# A nanobody against a Roadblock/LAMTOR2 domain

The target, a Roadblock/LAMTOR2 domain-containing protein from Thiosocius teredinicola: MNAKSNVKEVMNKKLKPILSELRNFSNDIEAAAVMSRDGINIASVMDDTVDPDRLGAMCASLLSLGDKTSAELKRGKLKQVLIEGEQGCILMVQIGQRAVLAVVSKPTSNLGMVFLEAKKTVKTIIDSKLI

The starting nanobody: QVQLVESGGGLVQPGGSLRLSCAASGFTLSDYFNYWVRQAPGKGPEWLSHMDPDGSEIKYTDSVKGRFTISRDNAKNTLYLQMNSLKPDDTAVYYCVAVDPIDTDLEYWGQGTQVTVSS

Structure prediction before any mutation:
């Protein structure tokens, strides 16, 4: 029995159904992941075109800069970061103090609904008390 | 100040029973994966059993399955190991370990309690 592999396995088993429901909410959602603020992938649902470790590392850097920016400009604790590009969006929403939900989407006229569903997913994860 | 303190060890005859306790202070056990680990003389650590934060995932290694039972009292912030049908091979120092579900390199260990099974 390997303690660290068992932790990962159980976290995946419990979080993946929650993430799958978010992914299935809209055909525009390509990926959803729960990761630590430091970029460690905890659980993810994504197709083969997304590398969860690279996503984690990039998100950690953006959140660190977002934290510093928000503090410097006196906006308080960072809540979320949105990256909007020509081919879609990456939304990062805080889960408590130590984790983040990342959602990768195609271009969509329903970006507001994606935000709403992501926030509902964060609440579900918090209520599960896994994090 | 984070601390895990094991108790309940001692000398017991083969076939006997013991109940180990692990009292946690400075943090909440149910925020972590909780493990019992033992180390016998001349052997490496053996990870015996674990319980996840909400208590719904419980696992045992084959050597103790059916004889040992892990449980947790969240109100007392205490983890237990009920050990039945003890054998001389169960002689070891038993440790309580809490592993962070987010950063699995973060582990808290108790000092251990000695269990000796001998006639």
């Amino acid at each position: 029995m390997n303690a660290k592999s068992n932790v990962k396995e159980v976290m995946n088993k419990k979080l993946k159904p929650i993430l799958s429901e978010l992914r299935n909410f809209s055909n525009d959602i390509e990926a959803a992941a729960v990761m630590s603020r430091d970029g460690i992938n905890i659980a993810s649902v994504m197709d083969d075109t997304v590398d969860p470790d690279r996503l984690g590392a990039m998100c950690a850097s953006l959140l660190s800069l977002g934290d510093k920016t928000s503090a410097e400009l006196k906006r308080g604790k960072l809540k979320q970061v949105l990256i909007e590009g020509e081919q879609g969006c990456i939304l990062m929403v805080q889960i408590g103090q130590r984790a983040v939900l990342a959602v990768v989407s195609k271009p969509t006229s329903n970006l507001g609904m994606v935000f709403l569903e992501a926030k509902k997913t964060v609440k579900t994860i918090i209520d599960s008390k896994l994090i | 100040q984070v601390q895990l303190v094991e108790s309940g060890g001692g000398l017991v005859q083969p076939g006997g029973s013991l109940r180990l306790s692990c009292a946690a202070s400075g943090f909440t056990l149910s925020d972590y994966f909780n493990y019992w680990v033992r180390q016998a003389p001349g052997k490496g650590p053996e990870w015996l059993s674990h319980m996840d934060p909400d208590g719904s995932e419980i696992k045992y290694t084959d050597s103790v399955k059916g004889r040992f039972t892990i449980s947790r009292d969240n109100a007392k912030n205490t983890l237990y190991l009920q050990m039945n049908s003890l054998k001389p091979d169960d002689t070891a120092v038993y440790y309580c370990v809490a592993v962070d579900p987010i950063d699995t390199d973060l582990e808290y260990w108790g000092q251990g309690t000695q269990v000796t099974v001998s006639s």

The site centered on the target's N-terminal helix, where Val7, Val10 and Met11 offered a nonpolar face flanked by Lys4, Asn6, Lys13 and Lys14. The binder's CDR1 lay against this helix, CDR2 met it from Asn6 to Lys14, and CDR3 extended from Lys4 to the target's Ile42, Arg98 and Ile131. Residues are numbered sequentially along each chain, rather than by an antibody scheme. All structures and outcomes here were computed, not measured, and real binding may differ.

## CDR3 and its CDR2 partners

The first mutant was p.His50Asn/p.Ile102Leu/p.Thr104Val. His50 had rested on target Asn6, Ile102 on target Ser36, Ile42, Arg98 and Ile131, and Thr104 on target Lys4 and Val7. This mutant was predicted to bind more avidly than the starting design and became the running best. The binder's Asn50, Tyr35 and Lys59 now all hydrogen-bonded to target Asn6, and Lys59 also paired with target Glu9. Leu102 lost only the Ser36 contact, while Val104 kept both partners. The added hydrogen bonds and a less polar neighbor for Val7 may both have helped.

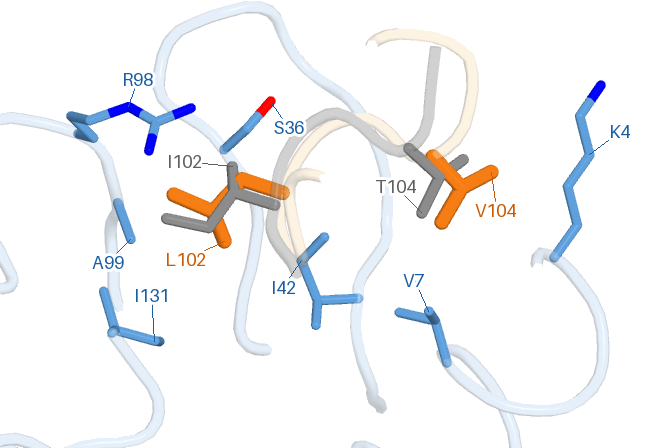
The mutations p.Ile102Leu/p.Thr104Val near target Lys4, Val7, Ile42, Arg98 and Ile131, with old side chains gray, new ones orange and target residues blue. In every panel, a dashed line is a polar contact in that particular model; the discussion ignores those that don't recur across predictions.

Next, p.Glu57Asp/p.Asp105Glu altered the lengths of two acids. Glu57 had touched target Val10 and formed a salt bridge with Lys13, while Asp105 paired with target Lys4. The mutations rendered the binder neither more nor less potent in the prediction and were not kept. Asp57 switched to target Lys14, and Glu105 still reached Lys4. Asn50 lost its hydrogen bond, but each acid retained a lysine partner, which may explain the tolerance.

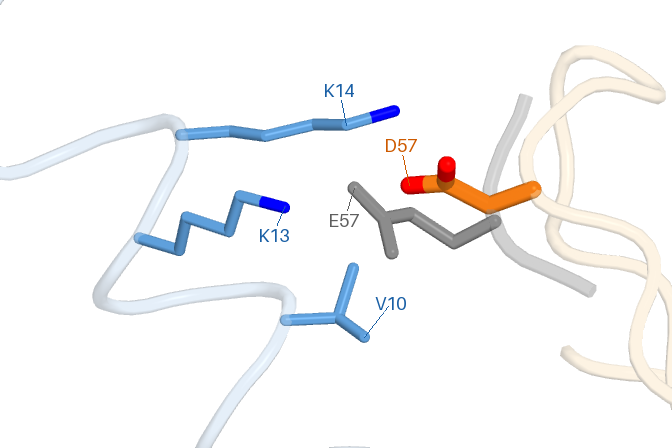
The mutation p.Glu57Asp beside target Val10, Lys13 and Lys14.

The single mutation p.Val104Gln replaced a side chain that lay against target Lys4 and Val7. Applied to the running best, it was predicted to disfavor binding. Gln104 touched only Val7, and CDR2 lost contacts with target Asn6 and Val10. A long, polar side chain probably fitted this spot poorly.

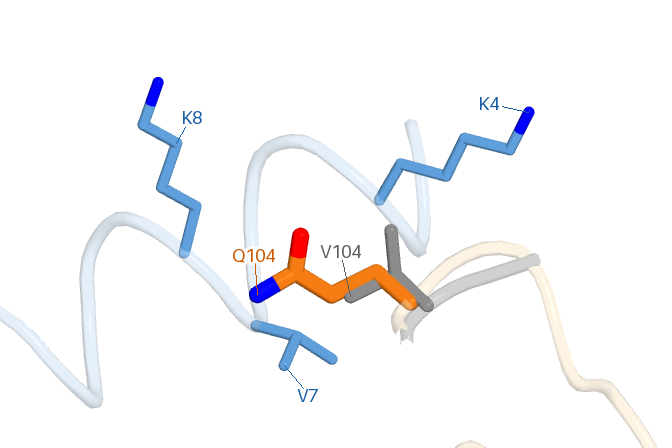
The mutation p.Val104Gln among target Lys4, Val7 and Lys8.

In p.Leu102Pro/p.Asp103Ser/p.Asp105Ile, the original residues had contacted, respectively, the target's Ile42, Arg98 and Ile131 patch, its Ile40 and its Lys4. The predicted grip on the target loosened sharply, and no reliable complex emerged. Proline could have distorted CDR3, and isoleucine could not form a salt bridge, but the individual effects were inseparable.

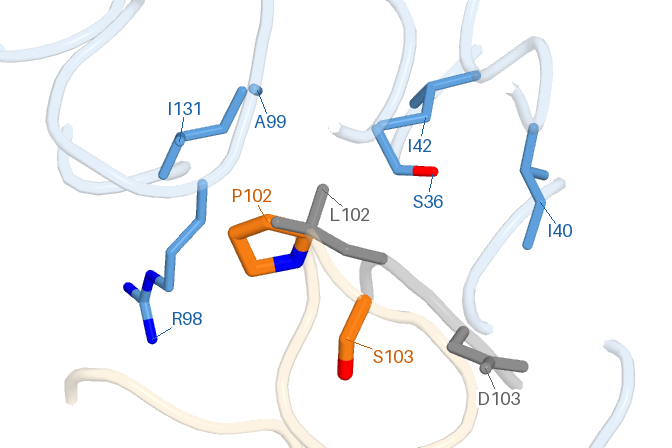
The mutations p.Leu102Pro/p.Asp103Ser near target Ile40, Ile42, Arg98 and Ile131.

The mutant p.Glu57Ser/p.Asp100Ser/p.Pro101Leu changed Glu57 at target Val10 and Lys13, Asp100 at target Arg98, and Pro101 at target Met11. It was expected to bind far worse, and its position on the target was uncertain. Removing two salt bridges along with a loop-stiffening proline was a plausible cause.

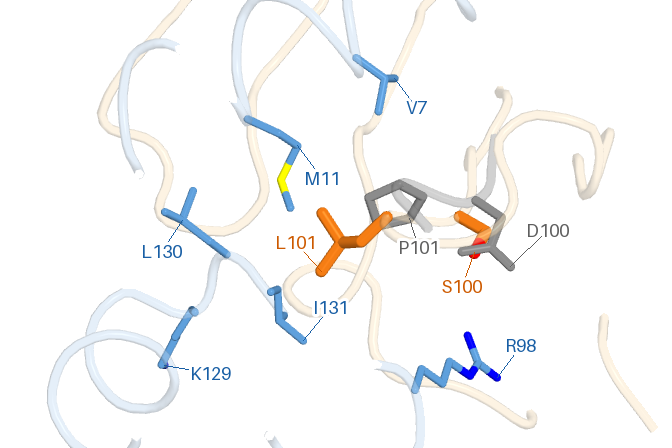
The mutations p.Asp100Ser/p.Pro101Leu near target Val7, Met11 and Arg98.

## The nonpolar face of the helix

The binder's Phe33 spanned target Val7, Val10 and Met11. It was replaced in p.Phe33Pro/p.Asp54Glu/p.Glu57Asp, together with the acids paired with target Lys14 and Lys13. This mutant was predicted to bind much less avidly than the running best and had no convincing docking arrangement. Since the other mutations conserved charge, suspicion fell on the loss of the aromatic ring.

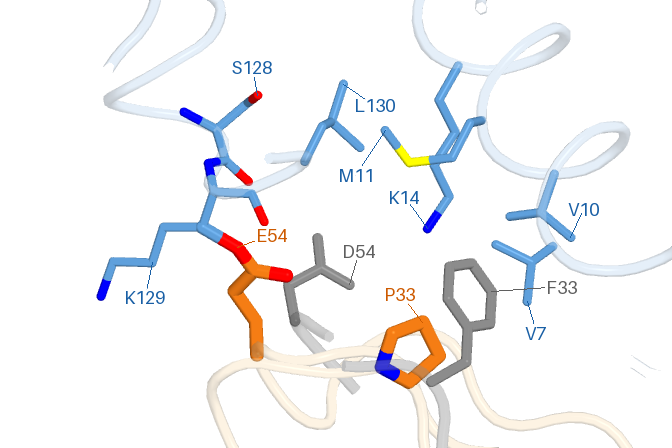
The mutations p.Phe33Pro/p.Asp54Glu near target Val7, Val10, Met11 and Lys14.

The combination p.Phe33Ile/p.Tyr35Trp/p.Ser56Thr altered that ring again, along with Tyr35, which bonded to the target's Ala3 backbone and Asn6, and Ser56, which bonded to target Lys14. It rendered the modelled binder far less potent, with no dependable placement. Isoleucine may have covered the helix poorly, and tryptophan lacked tyrosine's hydroxyl.

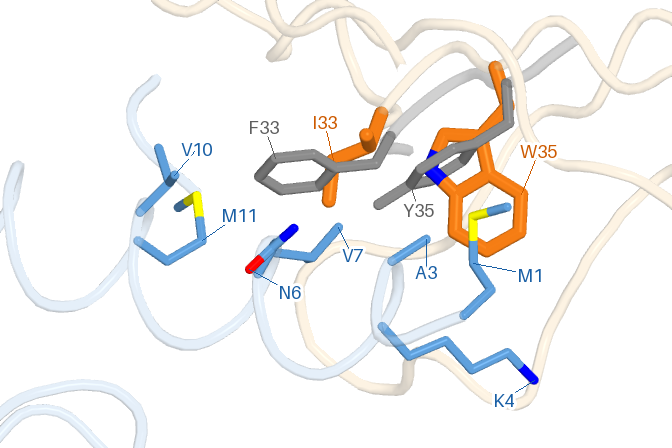
The mutations p.Phe33Ile/p.Tyr35Trp near target Ala3, Asn6, Val7, Val10 and Met11.

In p.Phe33Tyr/p.Asp100Asn/p.Asp105Glu, the helix-covering ring gained a hydroxyl, and the partners of target Arg98 and Lys4 changed. Applied to the running best, these mutations strongly disfavored predicted binding and left the complex undefined. Glu105 had been tolerated earlier, so a buried hydroxyl or the loss of charge opposite Arg98 seemed likelier explanations.

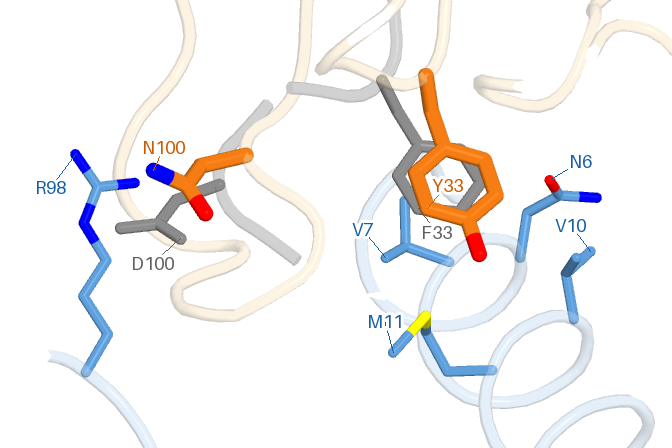
The mutations p.Phe33Tyr/p.Asp100Asn near target Val7, Val10, Met11 and Arg98.

## The flanking lysines

The mutant p.Glu57Lys/p.Asp105Ser replaced the acids facing target Lys13 and Lys4. Its computed grip loosened. Neither new residue made a stable contact, and two hydrogen bonds to target Asn6 disappeared, although the binder's Glu107 picked up Lys4. Trading two negative charges for a positive one probably suited this lysine-rich helix poorly.

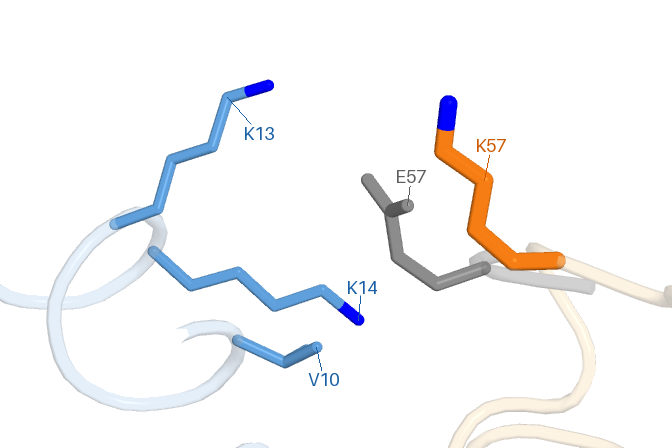
The mutation p.Glu57Lys beside target Val10, Lys13 and Lys14.

In p.Val104Ala/p.Leu106Ile, Val104 had touched target Lys4 and Val7, whereas Leu106 had no persistent target contact. The mutant was predicted to bind better and became the running best. Ala104 kept both contacts, Ile106 stayed off the interface, and the binder's Val99 reached target Val7. CDR3 may have settled differently, though Val99 had made that contact in unimproved mutants too.

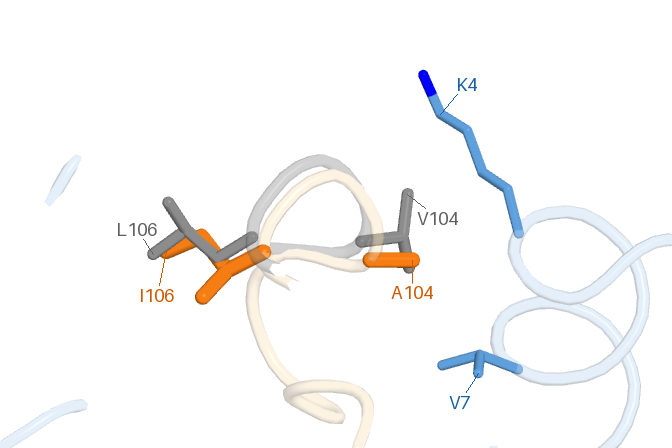
The mutations p.Val104Ala/p.Leu106Ile with target Lys4 and Val7.

The mutation p.Asp54Gln replaced a salt-bridge partner of target Lys14. The mutant was expected to bind more avidly than the running best and took its place. Gln54 hydrogen-bonded to both Lys14 and the backbone of target Lys129. The longer amide apparently linked the helix to the target's C-terminal end, while the binder's Asp52 still supplied a nearby negative charge.

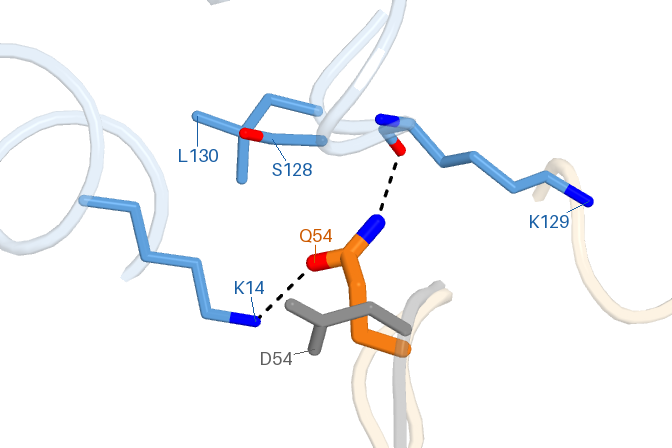
The mutation p.Asp54Gln among target Lys14, Ser128, Lys129 and Leu130.

## CDR1 against the helix

The mutant p.Phe33Asp/p.Asn34Leu/p.Asp100Arg changed the ring on the nonpolar face, a neighbor with no lasting target contact, and the partner of target Arg98. The mutations rendered the binder much less potent in the model, with no trustworthy binding geometry. A carboxylate against nonpolar residues and an arginine facing another arginine were both likely liabilities.

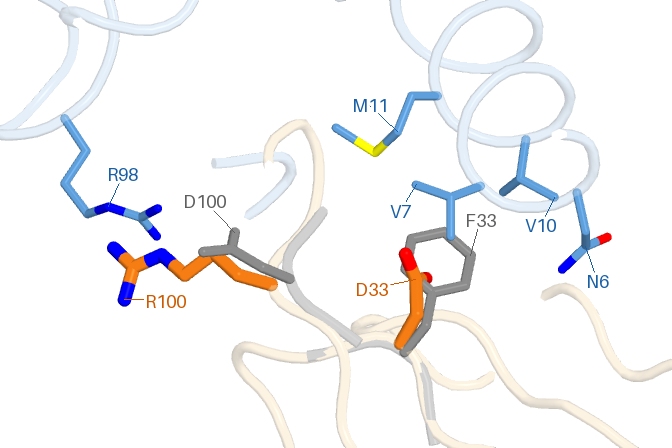
The mutations p.Phe33Asp/p.Asp100Arg, overlaid on the running best's pose, near target Val7, Val10, Met11 and Arg98.

In p.Phe33Gly/p.Asp103Glu/p.Ala104Thr, the original residues had touched the target's nonpolar face, its Ile40, and its Lys4 and Val7, respectively. The combination was predicted to disfavor binding strongly and could not be docked with confidence. Threonine had occupied position 104 at the start, so stripping the side chain from position 33 seemed the likeliest cause.

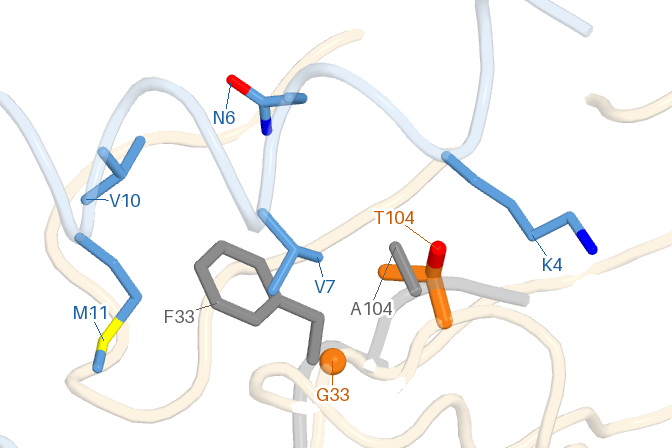
The mutations p.Phe33Gly/p.Ala104Thr near target Lys4, Val7, Val10 and Met11.

The mutation p.Tyr35Leu removed a ring that rested on target Ala3 and hydrogen-bonded to the Ala3 backbone and Asn6. The predicted grip loosened. Leu35 still touched Ala3 but made neither bond, and the binder's Lys59 also lost its bond to Asn6. Nonpolar contact alone apparently could not replace the hydroxyl.

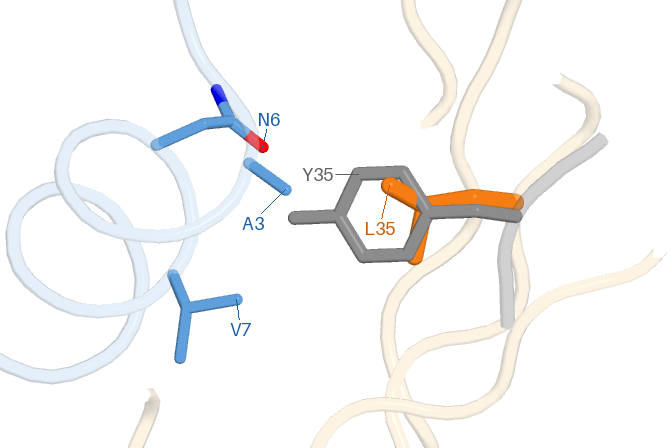
The mutation p.Tyr35Leu beside target Ala3, Asn6 and Val7.

## Around the target's Lys4 and Asn6

In p.Glu57Asp/p.Ala104Val/p.Glu107Met, Glu57 had contacted target Val10 and Lys13, Ala104 had touched target Lys4 and Val7, and Glu107 had only grazed target Ala3. The mutant was predicted to bind better and became the running best. Asp57 kept only Val10, Val104 added target Lys8, and Met107 lay against Lys4. Gln54 moved its backbone bond to target Ser128. Extra packing around Lys4 and Lys8 may have outweighed the lost salt bridges to target Lys13 and Glu9.

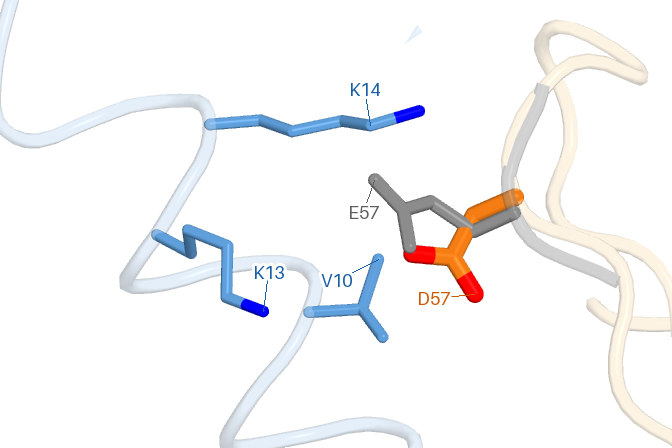
The mutation p.Glu57Asp with target Val10, Lys13 and Lys14.

The mutation p.Asn50Lys replaced a hydrogen-bond partner of target Asn6. The mutant was expected to bind far less avidly than the running best. Lys50 still bonded to Asn6, but the binder's Tyr35 lost both its hydrogen bonds. The long, charged side chain probably disturbed the surrounding network.

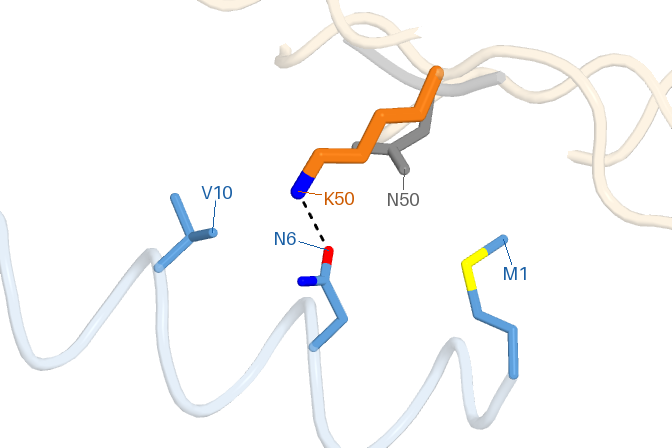
The mutation p.Asn50Lys near target Met1, Asn6 and Val10.

In p.Lys59Met/p.Asp105His, Lys59 had touched and bonded to target Asn6, and Asp105 had paired with target Lys4. The mutations rendered the binder less potent in the prediction. Met59 merely brushed target Met1 and Asn6, His105 offered Lys4 only a hydrogen bond, and CDR3 lost contacts with target Val7 and Lys8. Either weakened polar interaction could have been responsible.

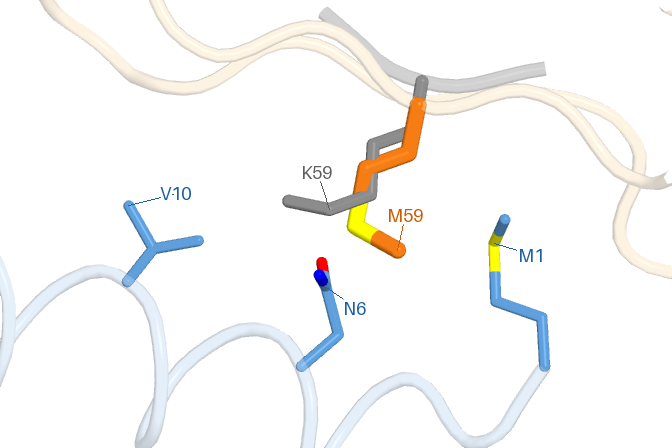
The mutation p.Lys59Met near target Met1, Asn6 and Val10.

The mutant p.Ser30Lys/p.Pro101Val/p.Asp105Asn changed Ser30, which grazed target Lys129, Pro101 on target Met11, and Asp105 opposite target Lys4. Applied to the running best, the combination was predicted to disfavor binding. Lys30 found no steady partner, Val101 still touched Met11, and Asn105 reduced the salt bridge to a hydrogen bond. Lost charge pairing or a more flexible CDR3 may have contributed.

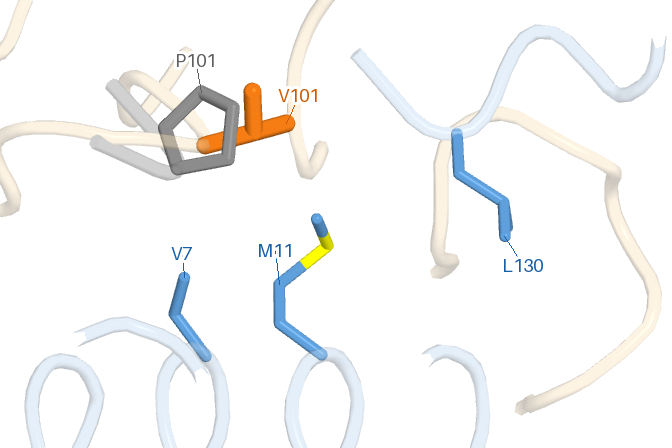
The mutation p.Pro101Val near target Val7, Met11 and Leu130.

## What the target wants from a binder

The best design overall carried p.His50Asn/p.Asp54Gln/p.Glu57Asp/p.Ile102Leu/p.Thr104Val/p.Leu106Ile/p.Glu107Met. It had a confidently modelled interface and was predicted to bind far better than the starting nanobody.

Its sequence: QVQLVESGGGLVQPGGSLRLSCAASGFTLSDYFNYWVRQAPGKGPEWLSNMDPQGSDIKYTDSVKGRFTISRDNAKNTLYLQMNSLKPDDTAVYYCVAVDPLDVDIMYWGQGTQVTVSS

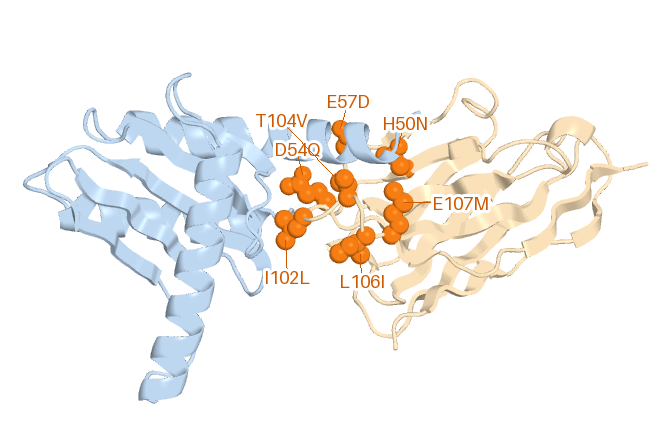
The final complex, with the target pale blue, the binder pale orange and side chains that differ from the start as orange spheres.

The predictions favored a nonpolar center, with the binder's Phe33 over target Val7, Val10 and Met11, Pro101 on Met11, and Leu102 against target Ile42, Arg98 and Ile131. Every mutant lacking Phe33 fared very poorly, although all carried other mutations. Position 104 suited a compact nonpolar residue, valine or alanine, and Met107 added packing on target Lys4.

Around that center, the predictions favored hydrogen bonds from Tyr35, Asn50 and Lys59 to target Asn6, and Gln54 linking target Lys14 to the C-terminal backbone. They also favored acids at binder positions 100 and 105, opposite target Arg98 and Lys4, and tolerated either acid at 57, though these preferences came from combined mutations. The clearest substitutions to avoid, each tested alone, were lysine at 50, leucine at 35 and glutamine at 104.